Reviewing a nanobody against a DUF465 protein from Polyangiaceae

The target was a small DUF465 domain-containing protein from Polyangiaceae. The site lay mainly along two helical stretches, where exposed leucines sit among charged and polar residues. All structures and binding effects described here came from prediction, with nothing measured in a laboratory.

Target sequence: MTKQVQLSQGAESGADRLSEVEALHRSLDARIQELARRVYLTPAEQIEVADLKKQKLKLKDEIHALRMGSS

Starting nanobody sequence: EVQLVESGGGLVQTGDSLRLSCAASGSSGTIIALAWFRQAPGKQRELVARVYIPPQTEYADFAKVRFTISRDTAKQTVYLQMSSLRPEDTAVYYCAVFVNLRRYWGQGTQVTVSS

Predicted complex (target, then binder):
């Protein structure tokens, strides 16, 4: 047990949530950078980039909040 | 609001394969991750697999060899291909998506593996 005491699930412990949000932030950043390297973005891709940047800011704030709450 | 519809569950025998599907709709933002979780009777809900945008996959140890997560971005659909099923895989399987700091859950689909 393992691993069992924290059975990696439940209502998502604070550590699991932080890890999840950090992974999401890295993923969004990678997608935004991929699109930023293109010479041309379709209108749909322009909308996507704007939305991803907005979500990235929210994730950054959530990471900060989770770190403050856990410390 | 995001709505999730799981399908593909059912009763199968040990060794069988099964493919779960989950269609997402109603999202006002880009879905940035999709996942499958499962919950067996008397146990806590646990991650089975997750796929991110851009696609990177994450699997629980029990799923690494036998299960494959994939997605169809055009249809906003995520799949879980389950192979070599065992009785311990019996659970309700839940689809989940992440968008705008929210995790949305489907109603779940029952998978039962008889020996």
């Amino acid at each position: 047990m393992t691993k069992q005491v924290q059975l990696s699930q439940g209502a998502e412990s604070g550590a699991d949530r932080l890890s999840e949000v950090e992974a999401l932030h890295r993923s969004l950043d990678a997608r935004i950078q991929e699109l930023a390297r293109r010479v041309y973005l379709t209108p749909a891709e322009q909308i996507e980039v704007a939305d991803l940047k907005k979500q990235k800011l929210k994730l950054k704030d959530e990471i900060h909040a989770l770190r403050m709450g856990s410390s | 609001e995001v709505q999730l519809v799981e399908s593909g569950g059912g009763l199968v025998q040990t060794g069988d394969s099964l493919r779960l599907s989950c269609a997402a709709s109603g999202s006002s933002g880009t879905i940035i991750a999709l996942a499958w979780f499962r919950q067996a009777p008397g146990k806590q809900r646990e991650l089975v697999a997750r796929v991110y945008i851009p696609p990177q996959t994450e699997y629980a140890d029990f799923a690494k060899v036998r299960f494959t997560i994939s997605r169809d971005t055009a249809k906003q659909t995520v799949y879980l291909q389950m192979s070599s099923l065992r009785p311990e895989d019996t659970a309700v399987y839940y689809c989940a998506v992440f968008v705008n700091l929210r995790r949305y859950w489907g109603q779940g689909t029952q998978v039962t593996v008889s020996s």

Numbering runs sequentially along each chain and follows no antibody scheme. One side of the site ran from target R17 to R31, the other from E48 to E62. The binder's CDR2 lay along the first, while CDR1 and CDR3 touched both. Each design was made from the best one so far, the incumbent, and compared with it.

With Y52V in CDR2, predicted binding got worse. The tyrosine had rested against target A23, L24 and S27, and the valine variant could not be placed reliably. A short branched side chain probably could not cover the stretch of helix that the ring had spanned.

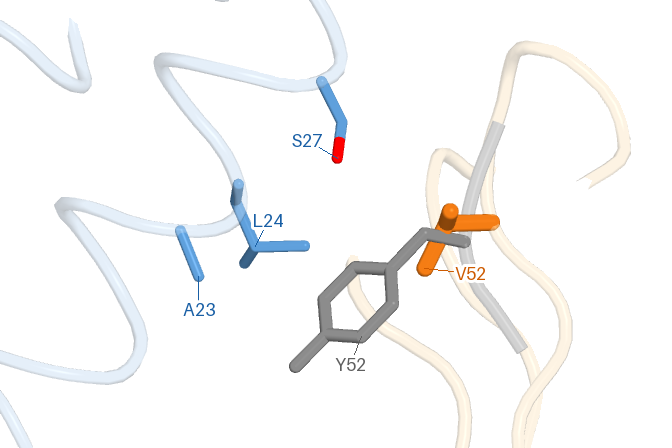
Y52V beside target A23, L24 and S27, with the old side chain gray, the new one orange and target residues blue. Dashes in these pictures mark polar contacts in a single prediction; the discussion ignores those that don't recur across predictions.

The CDR3 mutation R103T was predicted to leave the binder far less able to bind. The arginine had formed salt bridges with target E12 and E20. Threonine has neither the charge nor the reach for these, which may be why no dependable complex emerged.

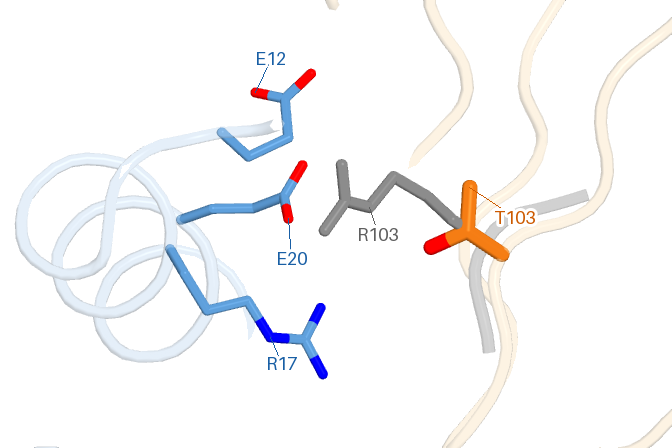
R103T laid onto the earlier design's pose, with target E12, R17 and E20.

For F98L, also in CDR3, computed binding was weaker than the incumbent's. The phenylalanine had packed against target L24, whereas the leucine variant's position was uncertain. Leucine is also hydrophobic, so the size or flat face of the ring seemed to matter.

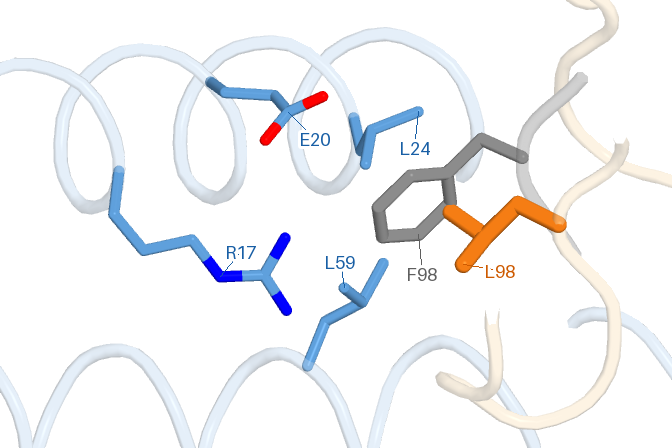
F98L with target R17, E20, L24 and L59.

T30V+I53V appeared favorable to modelled binding and became the incumbent. In CDR1, V30 gave up the threonine's side-chain hydrogen bond to target D51 but kept the backbone bonds to D51 and Q55. Its packing extended from L52 to E48 and D51, plausibly because valine keeps threonine's shape while offering more nonpolar surface. In CDR2, position 53 exchanged a backbone hydrogen bond to target S27 for contact with R31. This comparison alone could not divide the credit.

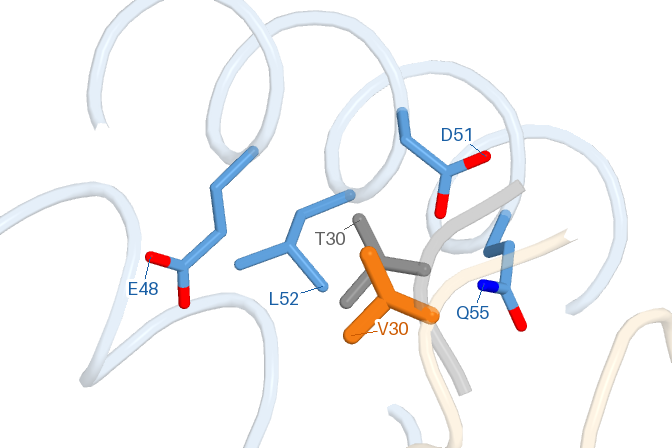
T30V with target E48, D51, L52 and Q55.

For predicted binding, F98L on this new background was harmful. The ring had been touching target E20 as well as L24, and leucine again left the binder without a convincing placement, reinforcing the case for a broad side chain here.

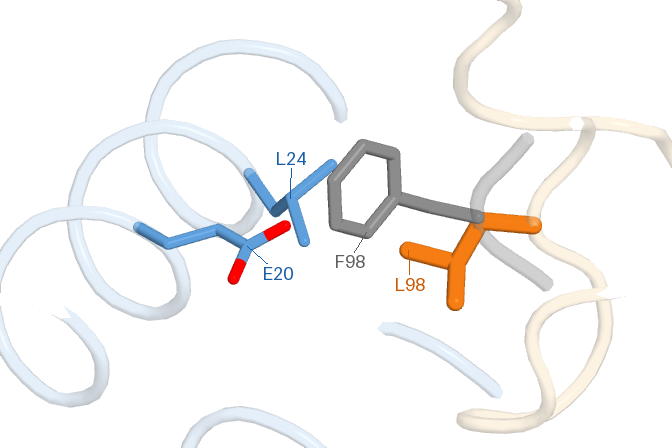
F98L with target E20 and L24.

When it came to L101F in CDR3, predicted binding got much worse. The leucine had nestled against target K58, L59 and E62, with its backbone hydrogen-bonded to R17. The variant yielded no trustworthy arrangement, suggesting that a rigid ring was too bulky for that space.

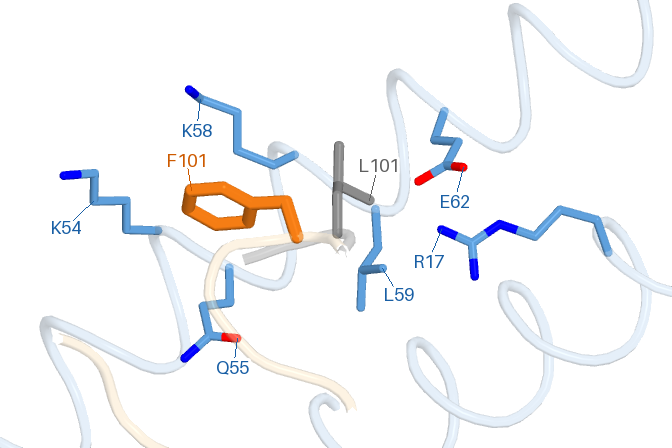
L101F with target R17, K54, Q55, K58, L59 and E62.

The reversion V53I was expected to leave the binder about as able to bind, so the incumbent stayed. The binder shifted, and isoleucine traded the contact with target R31 for a backbone hydrogen bond to S27 and packing on L52. Since either residue served, the earlier paired gain probably came mostly from T30V.

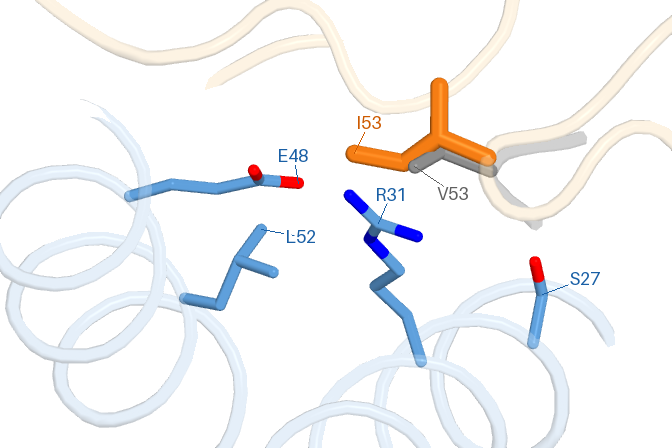
V53I with target S27, R31, E48 and L52.

For F98W, computed binding was roughly on par with the incumbent's, and F98 was kept. Tryptophan preserved the packing against target E20 and L24 and added a hydrogen bond to E20, to no evident benefit. Set beside leucine, it suggested that an aromatic face was the useful feature.

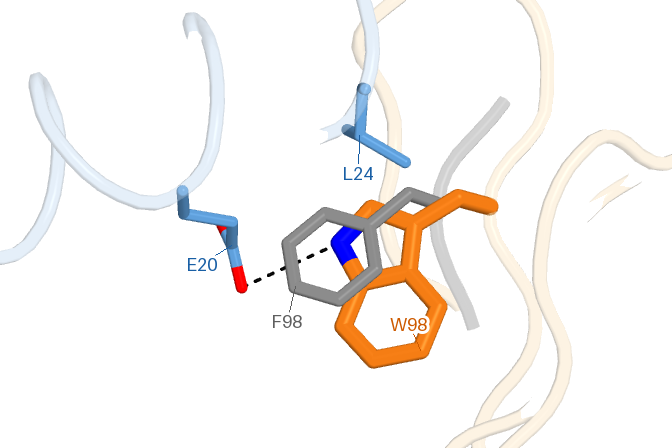
F98W with target E20 and L24.

P54W in CDR2 seemed unfavorable to modelled binding. Proline had sat against target S27, A30 and R31, and with tryptophan the complex could not be modelled with confidence. The large indole may have been hard to fit so close to the helix.

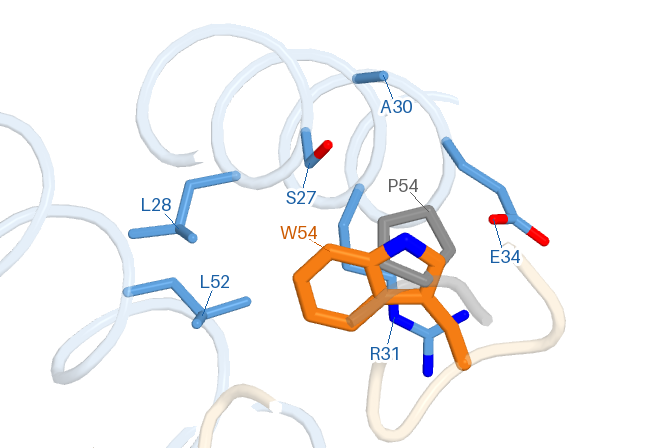
P54W with target S27, L28, A30, R31, E34 and L52.

For predicted binding, V30L was detrimental. Leucine touched the same target residues, E48, D51 and L52, and retained the backbone bonds to D51 and Q55, so the contacts did not explain the loss. The binder did move, perhaps to accommodate the longer side chain.

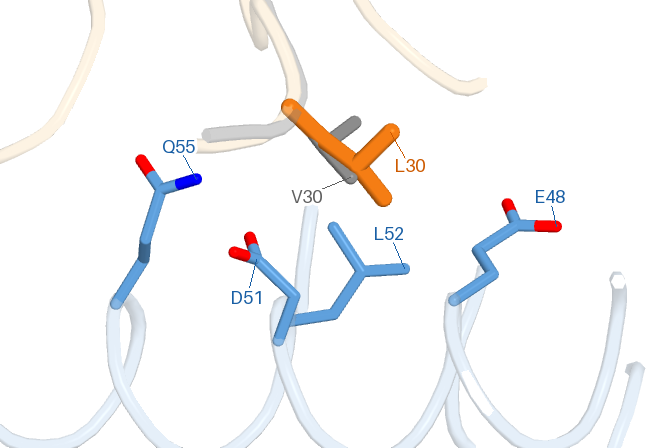
V30L with target E48, D51, L52 and Q55.

With P55D in CDR2, predicted binding got better, and the mutation was carried forward. Neither residue made a consistent contact with the target, and the binder's neighboring P54 actually lost its packing on target S27 and A30. An effect on loop shape or charge was possible, but the contacts offered no explanation.

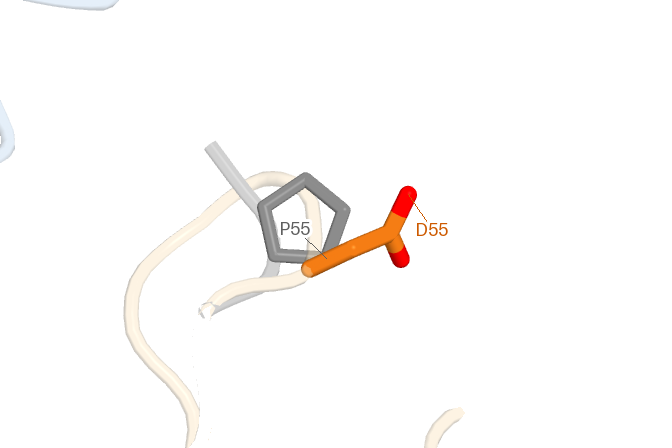
P55D, with no target residue close enough to be drawn.

L101V was predicted to leave the binder better able to bind, and it joined the incumbent. Valine met target K58, L59 and E62 just as leucine had. With no new partner to account for the gain, the likeliest reading, given the phenylalanine result, was that a compact side chain fitted this spot more comfortably.

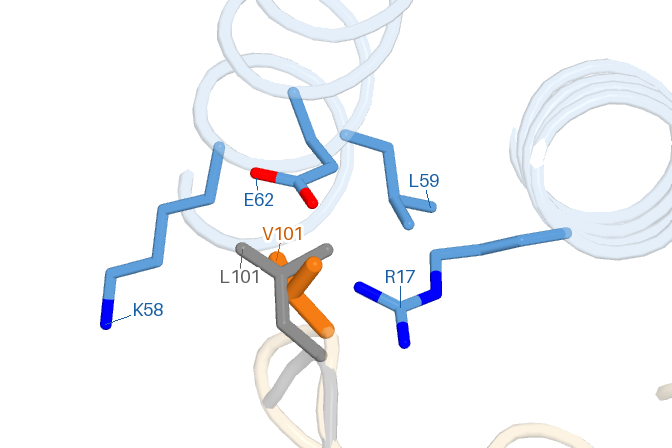
L101V with target R17, K58, L59 and E62.

For the CDR1 pair G29Y+I32P, computed binding was weaker than the incumbent's. Glycine had only grazed target D51 and Q55, while tyrosine packed on both and hydrogen-bonded to K58. Proline kept the isoleucine's contact with target L28 but swapped L24 for Q55. Elsewhere, binder N100 moved its packing from target Q55 to K58, and binder R103 came near the like-charged target R17. The lost leucine contact and this repulsion may have outweighed the additions, though neither mutation could be blamed alone.

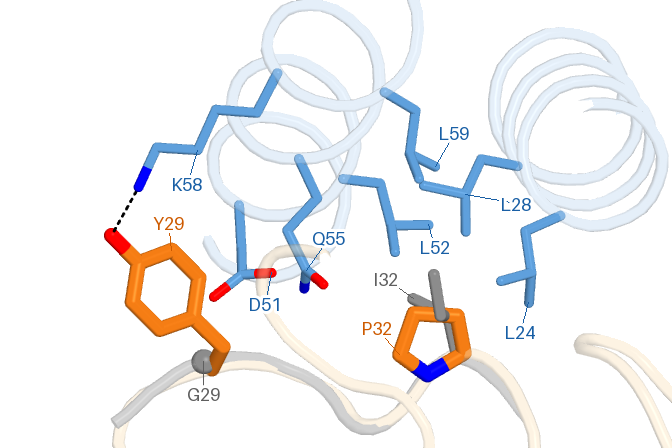
G29Y+I32P with target L24, L28, D51, L52, Q55, K58 and L59.

P54N appeared favorable to modelled binding and was adopted. By then the proline touched only target R31. With asparagine the binder repositioned, and residue 54 again reached S27 and A30 as well. A modest polar side chain, with a freer backbone than proline's, may have suited this exposed surface better than either proline or tryptophan.

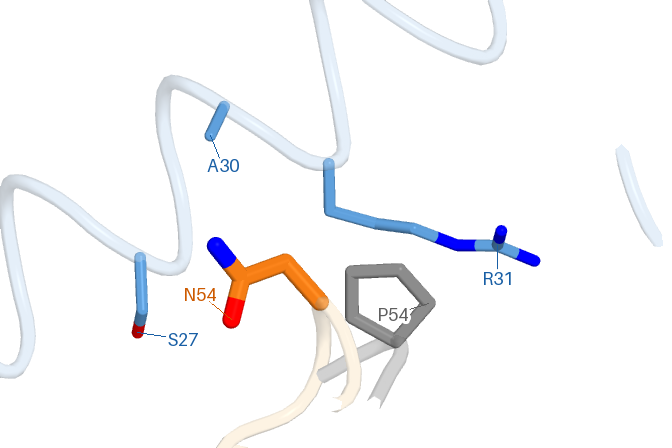
P54N with target S27, A30 and R31.

For predicted binding, R103F was very harmful. It removed the salt bridge to target E20, and no reliable binding mode was found. A large neutral residue had now fared as poorly as a small one, pointing to a need for arginine's charge.

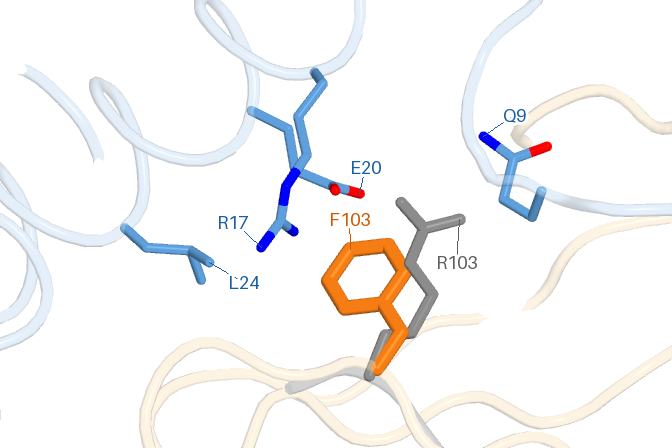
R103F laid onto the earlier design's pose, with target Q9, R17, E20 and L24.

When it came to Y52L, predicted binding got worse. Leucine held on to target S27 but lost the tyrosine's contacts with A23 and L24. As the binder shifted, its V53 picked up target S27 and L28, while its N54 lost R31. Like valine, leucine seemed unable to replace the ring's coverage.

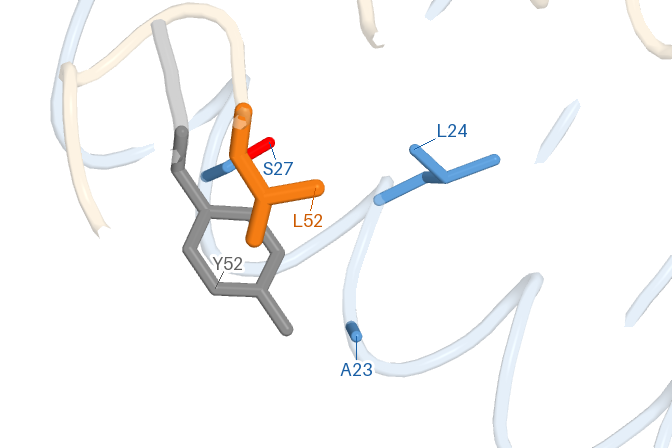
Y52L with target A23, L24 and S27.

I32F+R50K was expected to leave the binder much less able to bind. I32 had packed on target L24 and L28, and R50 in CDR2 had formed a salt bridge with E20. The variant had no well-defined placement. Phenylalanine may have crowded the leucines, or lysine may have missed arginine's geometry despite keeping its charge, but the two effects could not be separated.

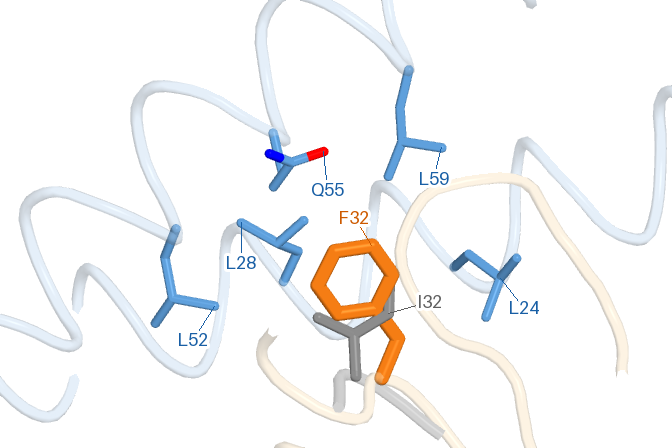
I32F with target L24, L28, L52, Q55 and L59.

The best design overall carried T30V+I53V+P54N+P55D+L101V. It had a confidently modelled interface and was predicted to bind far better than the starting nanobody.

Final nanobody sequence: EVQLVESGGGLVQTGDSLRLSCAASGSSGVIIALAWFRQAPGKQRELVARVYVNDQTEYADFAKVRFTISRDTAKQTVYLQMSSLRPEDTAVYYCAVFVNVRRYWGQGTQVTVSS

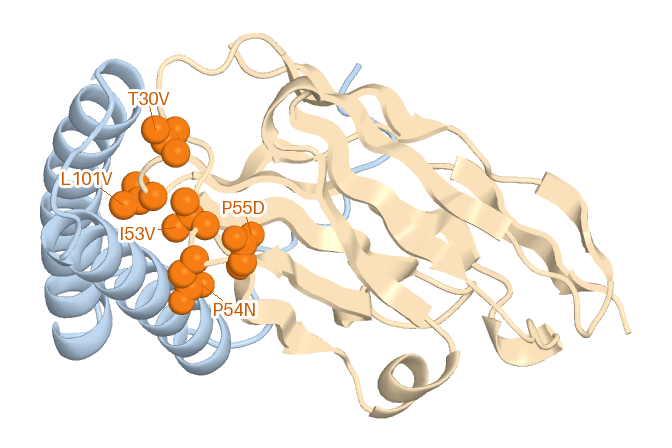
The whole final complex, with the target pale blue, the binder pale orange and side chains that differ from the start as orange spheres.

The predictions favored a binder that covered target L24 with aromatic rings and met target E20 with positive charge. That meant tyrosine at binder position 52, phenylalanine or tryptophan at 98, and arginine at 103. Binder R50 also paired with E20, and I32 lay on target L24 and L28, although neither was changed alone. Binder N100, never mutated, supplied hydrogen bonds to target Q55 and K58.

Around that core, the predictions favored compact side chains: valine at binder position 30 against target E48, D51 and L52, valine at 101 against K58, L59 and E62, and asparagine at 54 against S27, A30 and R31. Position 53 accepted valine or isoleucine, and aspartate at 55 helped for reasons that remained unclear. The changes to avoid were aliphatic replacements at 52 or 98, neutral residues at 103, bulky rings at 54 or 101, and the longer leucine at 30.